The starting design is a nanobody that rests all three of its CDR loops on RsfS, a ribosomal silencing factor from Chloroflexota.

Target sequence: MRLDTLELAHLLIETILDKKGSNITLLDIREQALFADYFLICEGENERQLLAMAESIRQDAKEKANLVGGPIEGDPSYGWVLIDFGDLIVHLFSPEKRRYYNLEELWGEAHTVLSMQ

Starting nanobody: EVQLVESGGGLVQPGGSLRLSCAASGRTSRFTQMAWFRQAPGQEREFVAGIHRIIRLTLYADSVRGRFTNSRDNSKNTLYLQMNSLRAEDTAVYYCAARDTKLLDYSFEASEFDYWGQGTLVTVSS

Modelled complex:
């Protein structure tokens, strides 16, 4: 059972919401980059939540989409981690680092597929 | 097969300019970080300039800031280094490096790069 990348993104949004993640944005970057098709960006309140969300995202992708993502990159105590699924890169931020890096603004020419609080 | 090929090195007088090119070929679409390093005789490789595509950041070593400009062609995996106001201490073999395996590493440590070119010699001498 293989989901396309948008279906995977929607699946993982549910995982994020189940772990109380917030400020979810899905960006289509296909016109701007070759390294991936989409960024899925979300926010967690603290280091523990960021790690729990990242672990759940990897597990749900494996169990529900039969897709093994890359290892969790980054440092939850720094406030930014990501998981590389190839065409989809999932970014998890603390509130401070979300504002600091502001990937939505930095990639502002990209199409926003979905944005929710 | 991934290949990085540097060009543009040569002999130049102090105060002069050179432009180095690093052409990347093969499976290069996943290169999110590319950088220039240099190595003078008897020294370790040192970071010169780098680009991180995800955060769209360009970084420079303090010794070259304001004199060197790093840039990249959006339609190609080609990294350029424009070197102005060259000094004798800029004499070195310049290497292009790239990675595709860690997307969030902000350090430009040579040990973290997976692909390397053969280098191009820049000699600054009167």
């Amino acid at each position: 059972m293989r989901l396309d990348t948008l279906e995977l993104a929607h699946l993982l949004i549910e995982t994020i919401l189940d772990k109380k993640g917030s400020n979810i944005t899905l960006l289509d970057i296909r016109e701007q980059a070759l390294f991936a098709d989409y960024f899925l960006i979300c926010e967690g309140e603290n280091e523990r939540q960021l790690l729990a969300m990242a672990e759940s995202i990897r597990q749900d992708a494996k169990e529900k989409a039969n897709l093994v993502g890359g290892p969790i990159e980054g440092d939850p105590s720094y406030g930014w981690v990501l998981i590389d699924f190839g065409d989809l890169i999932v970014h998890l931020f603390s509130p401070e680092k979300r504002r600091y890096y502001n990937l939505e603004e930095l990639w502002g020419e990209a199409h926003t597929v979905l944005s929710m609080q | 097969e991934v290949q990085l090929v540097e060009s543009g090195g040569g002999l130049v007088q102090p105060g002069g300019s050179l432009r180095l090119s690093c052409a990347a070929s093969g499976r290069t679409s996943r290169f999110t970080q590319m950088a220039w390093f240099r190595q003078a005789p008897g020294q370790e490789r040192e970071f010169v300039a780098g680009i991180h595509r995800i955060i769209r950041l360009t970084l420079y070593a303090d010794s070259v800031r304001g004199r060197f400009t790093n840039s990249r062609d959006n339609s190609k995996n080609t990294l350029y280094l424009q070197m102005n106001s060259l000094r004798a201490e800029d004499t070195a073999v310049y290497y292009c490096a790239a990675r595709d395996t860690k997307l969030l590493d902000y350090s430009f440590e040579a040990s973290e790069f997976d692909y390397w070119g053969q280098g191009t010699l820049v000699t600054v001498s009167s």

Residues are numbered sequentially along each chain, not by an antibody scheme. CDR1 lies against the target's Leu34 and Phe35 and forms a salt bridge with its Asp84. CDR2 reaches from Phe35 to the target's Trp107 and Glu109, while CDR3 covers a strand surface around Trp80 and Leu82. The structures and binding effects described here, however plausible, are computed predictions and not measurements.

The first step pairs R56M with L103Y. The binder's Arg56 hydrogen-bonds to the backbone of target Leu106, lies against that residue and Trp107, and forms a salt bridge with Glu109. Its Leu103 contacts the target's Glu73, Leu82, Asp84 and Ile89. With these edits, the predicted hold on the target loosens. No reliable bound arrangement emerges. Methionine gives up the charge and tyrosine may crowd the leucine's site, but either could be responsible.

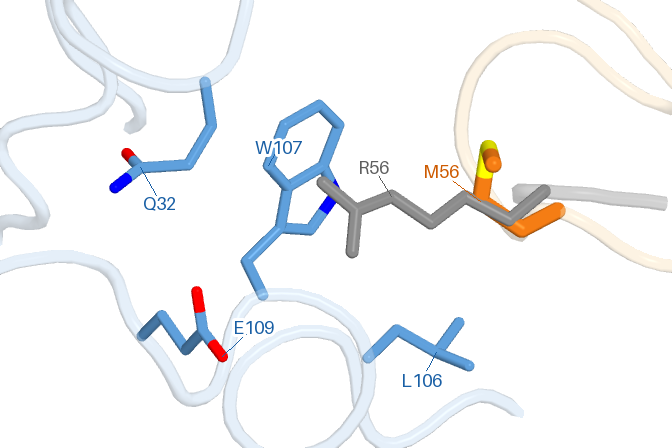
R56M beside target Gln32, Leu106, Trp107 and Glu109, with the old side chain gray, the new one orange and target residues blue. Throughout, dashed lines are the polar contacts of just the one model drawn; the text goes by what most predictions agree on, which may be fewer bonds.

Next, L104E replaces a binder leucine that rests on target Trp80, Val81 and Leu82 and hydrogen-bonds through its backbone to Glu73. The edit yields a binder expected to grip less firmly than the best design so far, still the starting one. Its placement is uncertain, probably because a carboxylate is poorly suited to a greasy surface beside another acid.

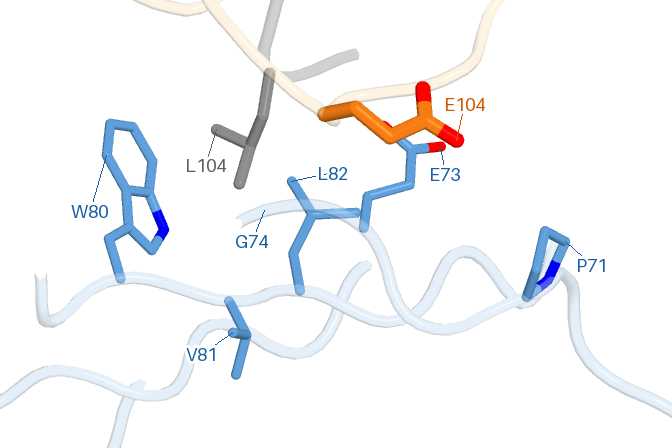
L104E laid onto the earlier pose, with target Pro71, Glu73, Gly74, Trp80, Val81 and Leu82.

R56V and Y106L come together, replacing the arginine that pairs with target Glu109 and a binder tyrosine that lies against target Tyr78, Trp80 and Tyr101. Following these edits, the binder is predicted to bind less tightly. The model settles on no dependable pose. Losing the salt bridge, the aromatic ring or both could account for this.

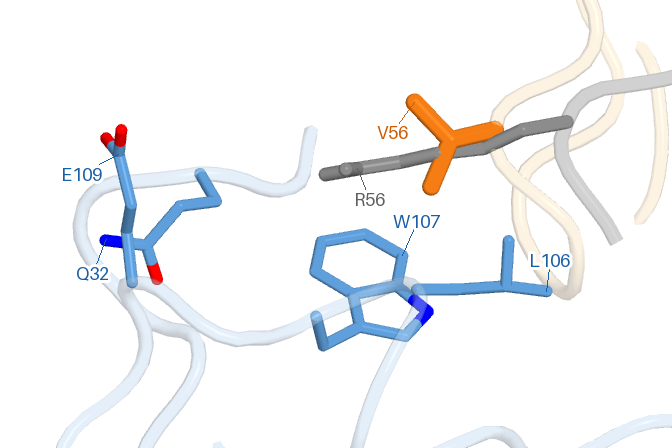
R56V with target Gln32, Leu106, Trp107 and Glu109.

The next step combines S29R and K102R. The binder's Ser29 touches target Leu34, and its Lys102 only grazes Glu73. The predicted effect on binding is strongly favorable, and this becomes the best design so far. Arg29 lies on target Phe35 and forms a salt bridge with Asp87, while Arg102 rests against Pro71 and Glu73. The binder's Ile54 also gains target Phe39, although a few contacts elsewhere lapse. Long, positive side chains plausibly suit these acidic loops, but the two contributions cannot be separated.

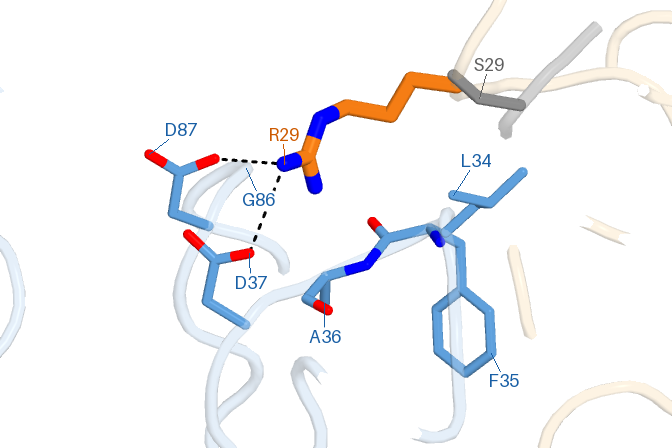
S29R with target Leu34, Phe35, Ala36, Asp37, Gly86 and Asp87.

R56K alone alters the binder arginine that contacts target Leu106, Trp107 and Glu109. With R56K, the modelled hold loosens. Lysine keeps the hydrogen bond to Leu106 and the contact with Trp107, but loses the salt bridge. Positive charge alone seems insufficient here: arginine's reach and broad guanidinium group probably matter, which also fits the methionine and valine variants.

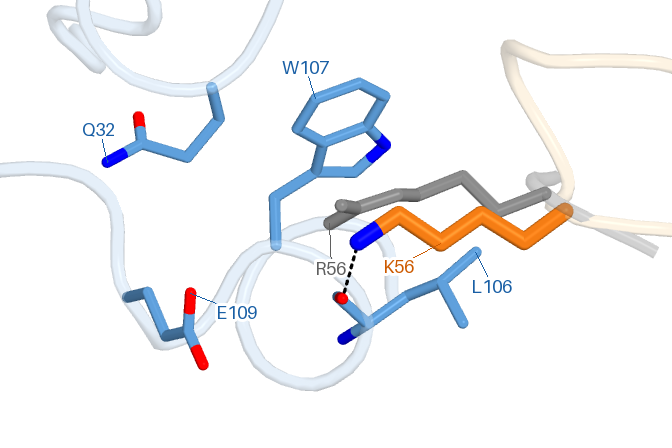
R56K with target Gln32, Leu106, Trp107 and Glu109.

R29Y and R30K change two neighbors in CDR1. Arg29 pairs with target Asp87, while Arg30 pairs with Asp84 and hydrogen-bonds to the Phe35 backbone. The edits yield a binder computed to grip less firmly than the best design so far. Tyr29 leans on target Leu34, and Lys30 bonds to the backbones of Phe35 and Gly86. Both salt bridges are gone, the likely cost.

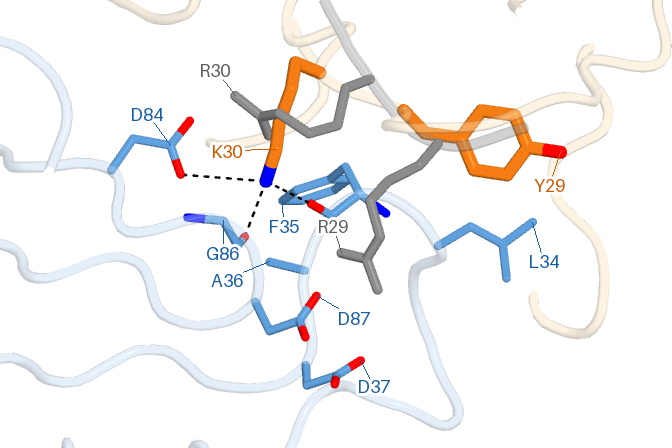
R30K and R29Y with target Leu34, Phe35, Ala36, Asp37, Asp84, Gly86 and Asp87.

Then I54V accompanies R102K. The binder's Ile54 nestles among target Phe35, Phe39, Trp80, His91 and Leu103, and its Arg102 touches Pro71 and Glu73. Following this pair, binding is expected to be less tight. Valine keeps a backbone hydrogen bond to target Trp107 but, of those five neighbors, retains only Phe35. Lys102 scarcely reaches Glu73. One carbon fewer appears to leave the pocket underfilled, though the lysine may share the blame.

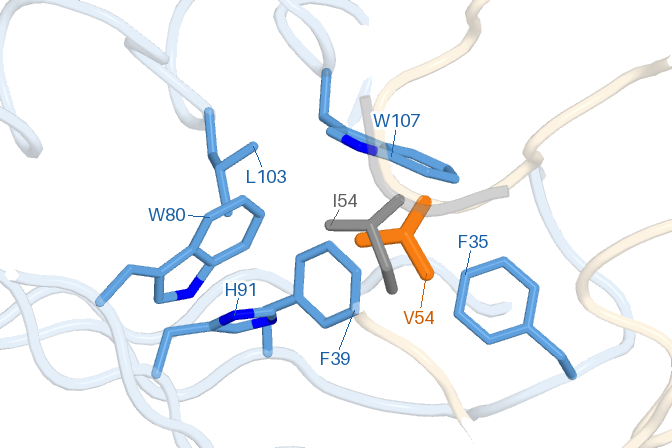
I54V with target Phe35, Phe39, Trp80, His91, Leu103 and Trp107.

R29Y returns, now with R102I, replacing the binder arginines that meet target Phe35 and Asp87 at one site and Pro71 and Glu73 at the other. The computed effect on binding is strongly unfavorable. The pose shifts: Tyr29 only brushes Phe35, Ile102 settles against target Glu73, Trp80 and Leu82, and the binder's Leu103 loses its backbone bond to Glu73. The new hydrophobic contacts apparently cannot repay the loss of two charges and the disturbance of CDR3.

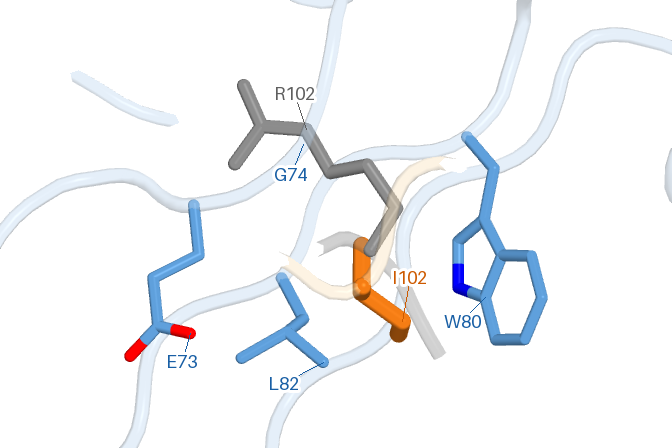
R102I, with the old binder laid onto the new pose, beside target Glu73, Gly74, Trp80 and Leu82.

R102K is next paired with L103E. The binder's Arg102 lies against target Pro71 and Glu73, and its Leu103 against Leu82, Asp84 and Ile89. With these edits, the predicted hold loosens greatly. No trustworthy pose remains. A glutamate among hydrophobic residues and close to target Asp84 is a likely cause, though it is not tested alone.

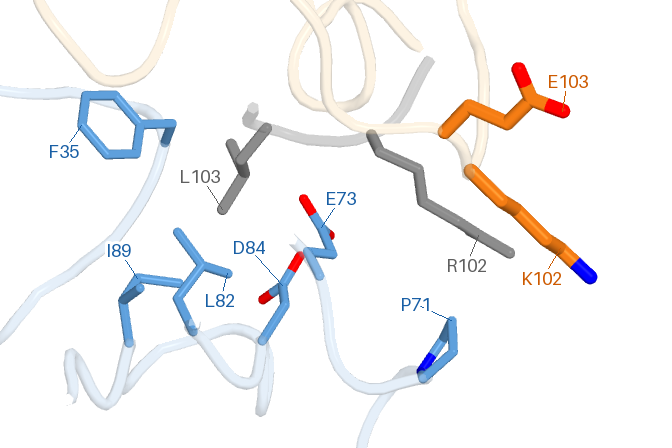
L103E and R102K laid onto the earlier pose, with target Phe35, Pro71, Glu73, Leu82, Asp84 and Ile89.

T101S trims a methyl group from a CDR3 threonine that has no lasting contact with the target. It yields a binder predicted to grip less firmly than the best design so far. The serine just grazes target Glu73, and the contacts do not explain the loss.

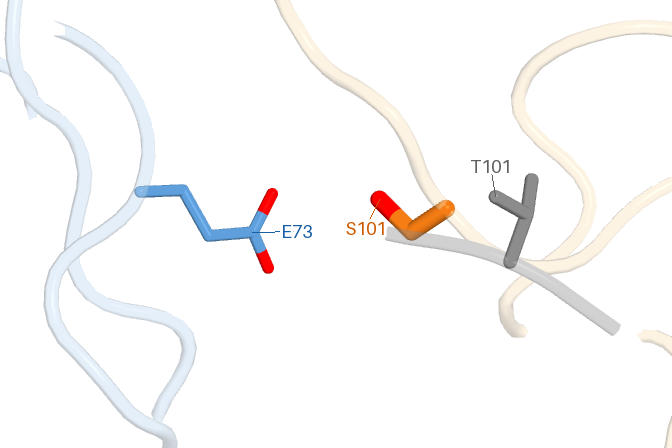
T101S beside target Glu73.

The following step combines F31N, T101S and L104F. The binder's Phe31 and Thr101 make no stable contact, while its Leu104 rests on target Glu73, Trp80 and Leu82. After these edits, the binder is expected to bind more tightly, and all three are carried forward. Asn31 hydrogen-bonds to target Asp84, and the binder's Arg30 trades that acid for Asp37. Phe104 keeps the leucine's contacts and adds Gly74, while Ser101 stays clear of the target. Since T101S alone is unfavorable, the gain probably comes from the new hydrogen bond, the broader ring or both.

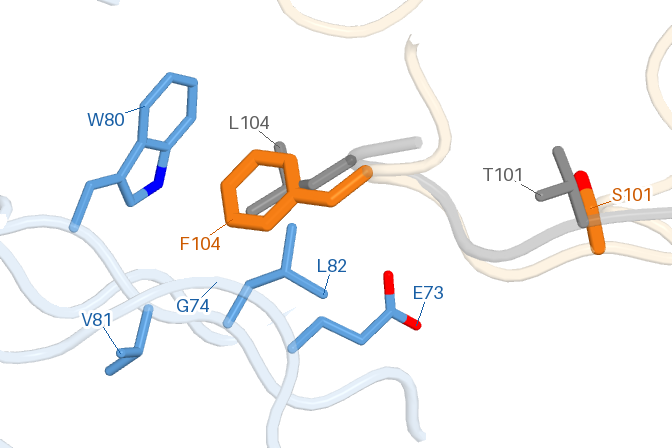
L104F and T101S with target Glu73, Gly74, Trp80, Val81 and Leu82.

F113Y and D114A alter two residues at the end of CDR3, neither in steady touch with the target. Their predicted effect on binding is essentially nil, and they are not kept. The new side chains also stay off the interface, which may explain the indifference.

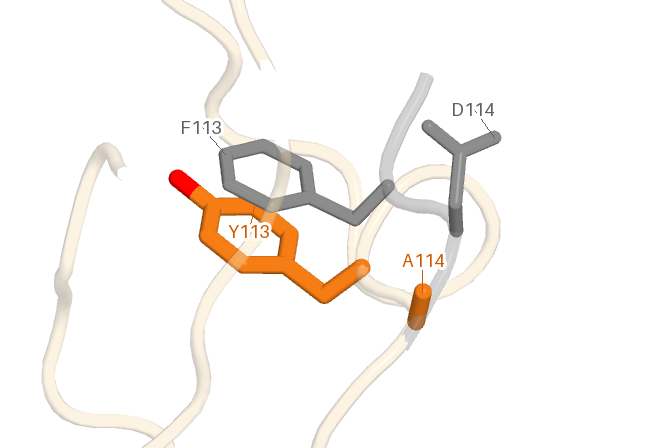
F113Y and D114A, with no target residue near enough to draw.

T58A in CDR2 and S111D in CDR3 likewise change residues without persistent target contacts. With this pair, the modelled hold tightens, giving a new best design so far. Neither replacement engages the target, so the contacts offer no explanation.

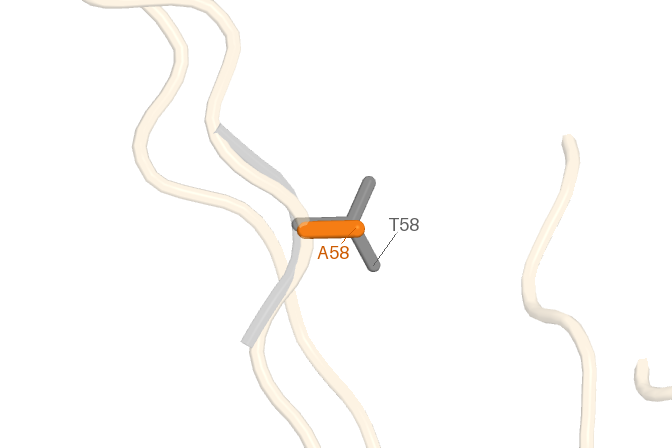
T58A, with no target residue near enough to draw.

R30M comes with I55L. The binder's Arg30 now bridges target Asp37 and Asp87, bonds to the Leu34 backbone and lies on Phe35 and Ala36. Its Ile55 touches target Trp80, Tyr101 and Leu106. The edits yield a binder predicted to grip far less firmly. Met30 makes no lasting contact, and Leu55 loses target Leu106. The binder's Arg29 picks up both aspartates, yet this seemingly cannot replace Arg30's network, although the leucine may also contribute.

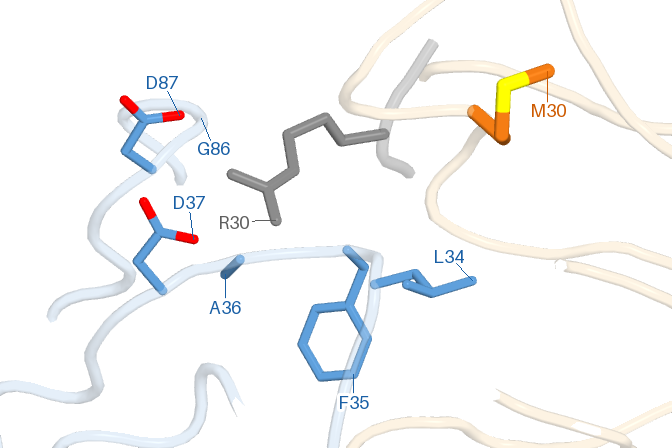
R30M with target Leu34, Phe35, Ala36, Asp37, Gly86 and Asp87.

Q33G removes the side chain of a CDR1 glutamine that has no steady target contact. Following Q33G, the binder is expected to bind more tightly than the best design so far, and the edit is kept. Glycine makes no contact either, but the binder's Ile54 exchanges target Phe35 for Phe39, and its Leu103 loses Leu82. The loops may settle differently, though the contacts leave the cause unclear.

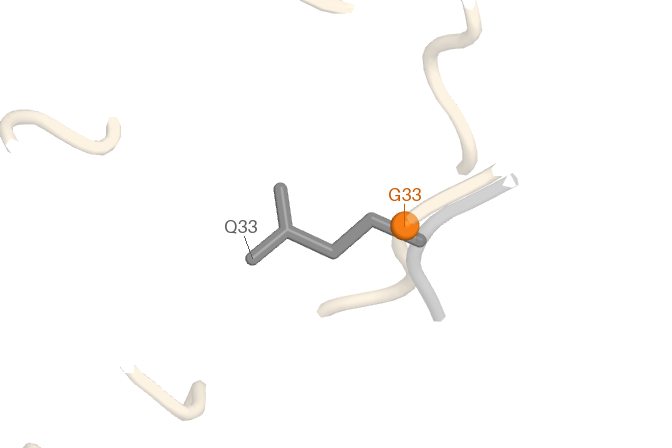
Q33G, with no target residue near enough to draw.

This last design is the best overall, carrying S29R, F31N, Q33G, T58A, T101S, K102R, L104F and S111D. It is predicted to bind far more strongly than the start, and its interface is modelled with confidence.

Final nanobody: EVQLVESGGGLVQPGGSLRLSCAASGRTRRNTGMAWFRQAPGQEREFVAGIHRIIRLALYADSVRGRFTNSRDNSKNTLYLQMNSLRAEDTAVYYCAARDSRLFDYSFEADEFDYWGQGTLVTVSS

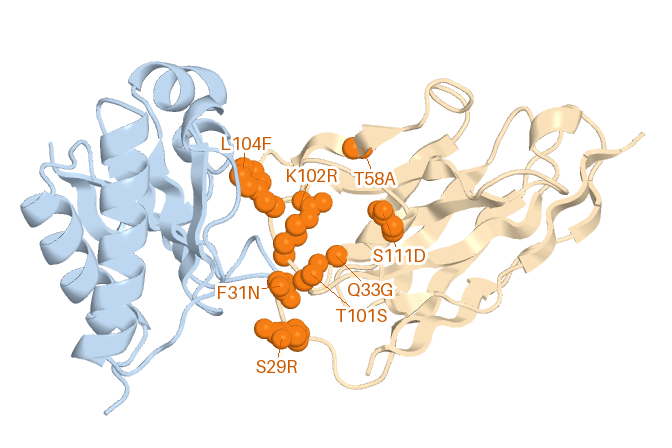
The final complex, with the target pale blue, the binder pale orange and side chains that differ from the start as orange spheres.

Against RsfS, the predictions favor a hydrophobic center bordered by arginines. At the center, binder position 54 suits isoleucine, filling the space among target Phe39, Trp80, His91 and Leu103, with Ile55 alongside. Binder position 103 suits leucine against target Phe35 and Ile89, and position 104 takes leucine or phenylalanine over Trp80 and Leu82. The backbone at both 103 and 104 bonds to target Glu73.

At the border, the favored designs keep Arg30 facing target Asp37 and Asp87, Arg56 facing Glu109, Arg102 beside Glu73 and Arg53 on Phe35. Arg29 belongs to the large predicted gain, though it has no steady contact in the final model. The predictions argue against acids at binder positions 103 and 104, a smaller side chain at 54, and lysine or uncharged replacements for the arginines at 30, 56 and 102. Of these, only L104E and R56K are tested alone, so the other preferences are less certain.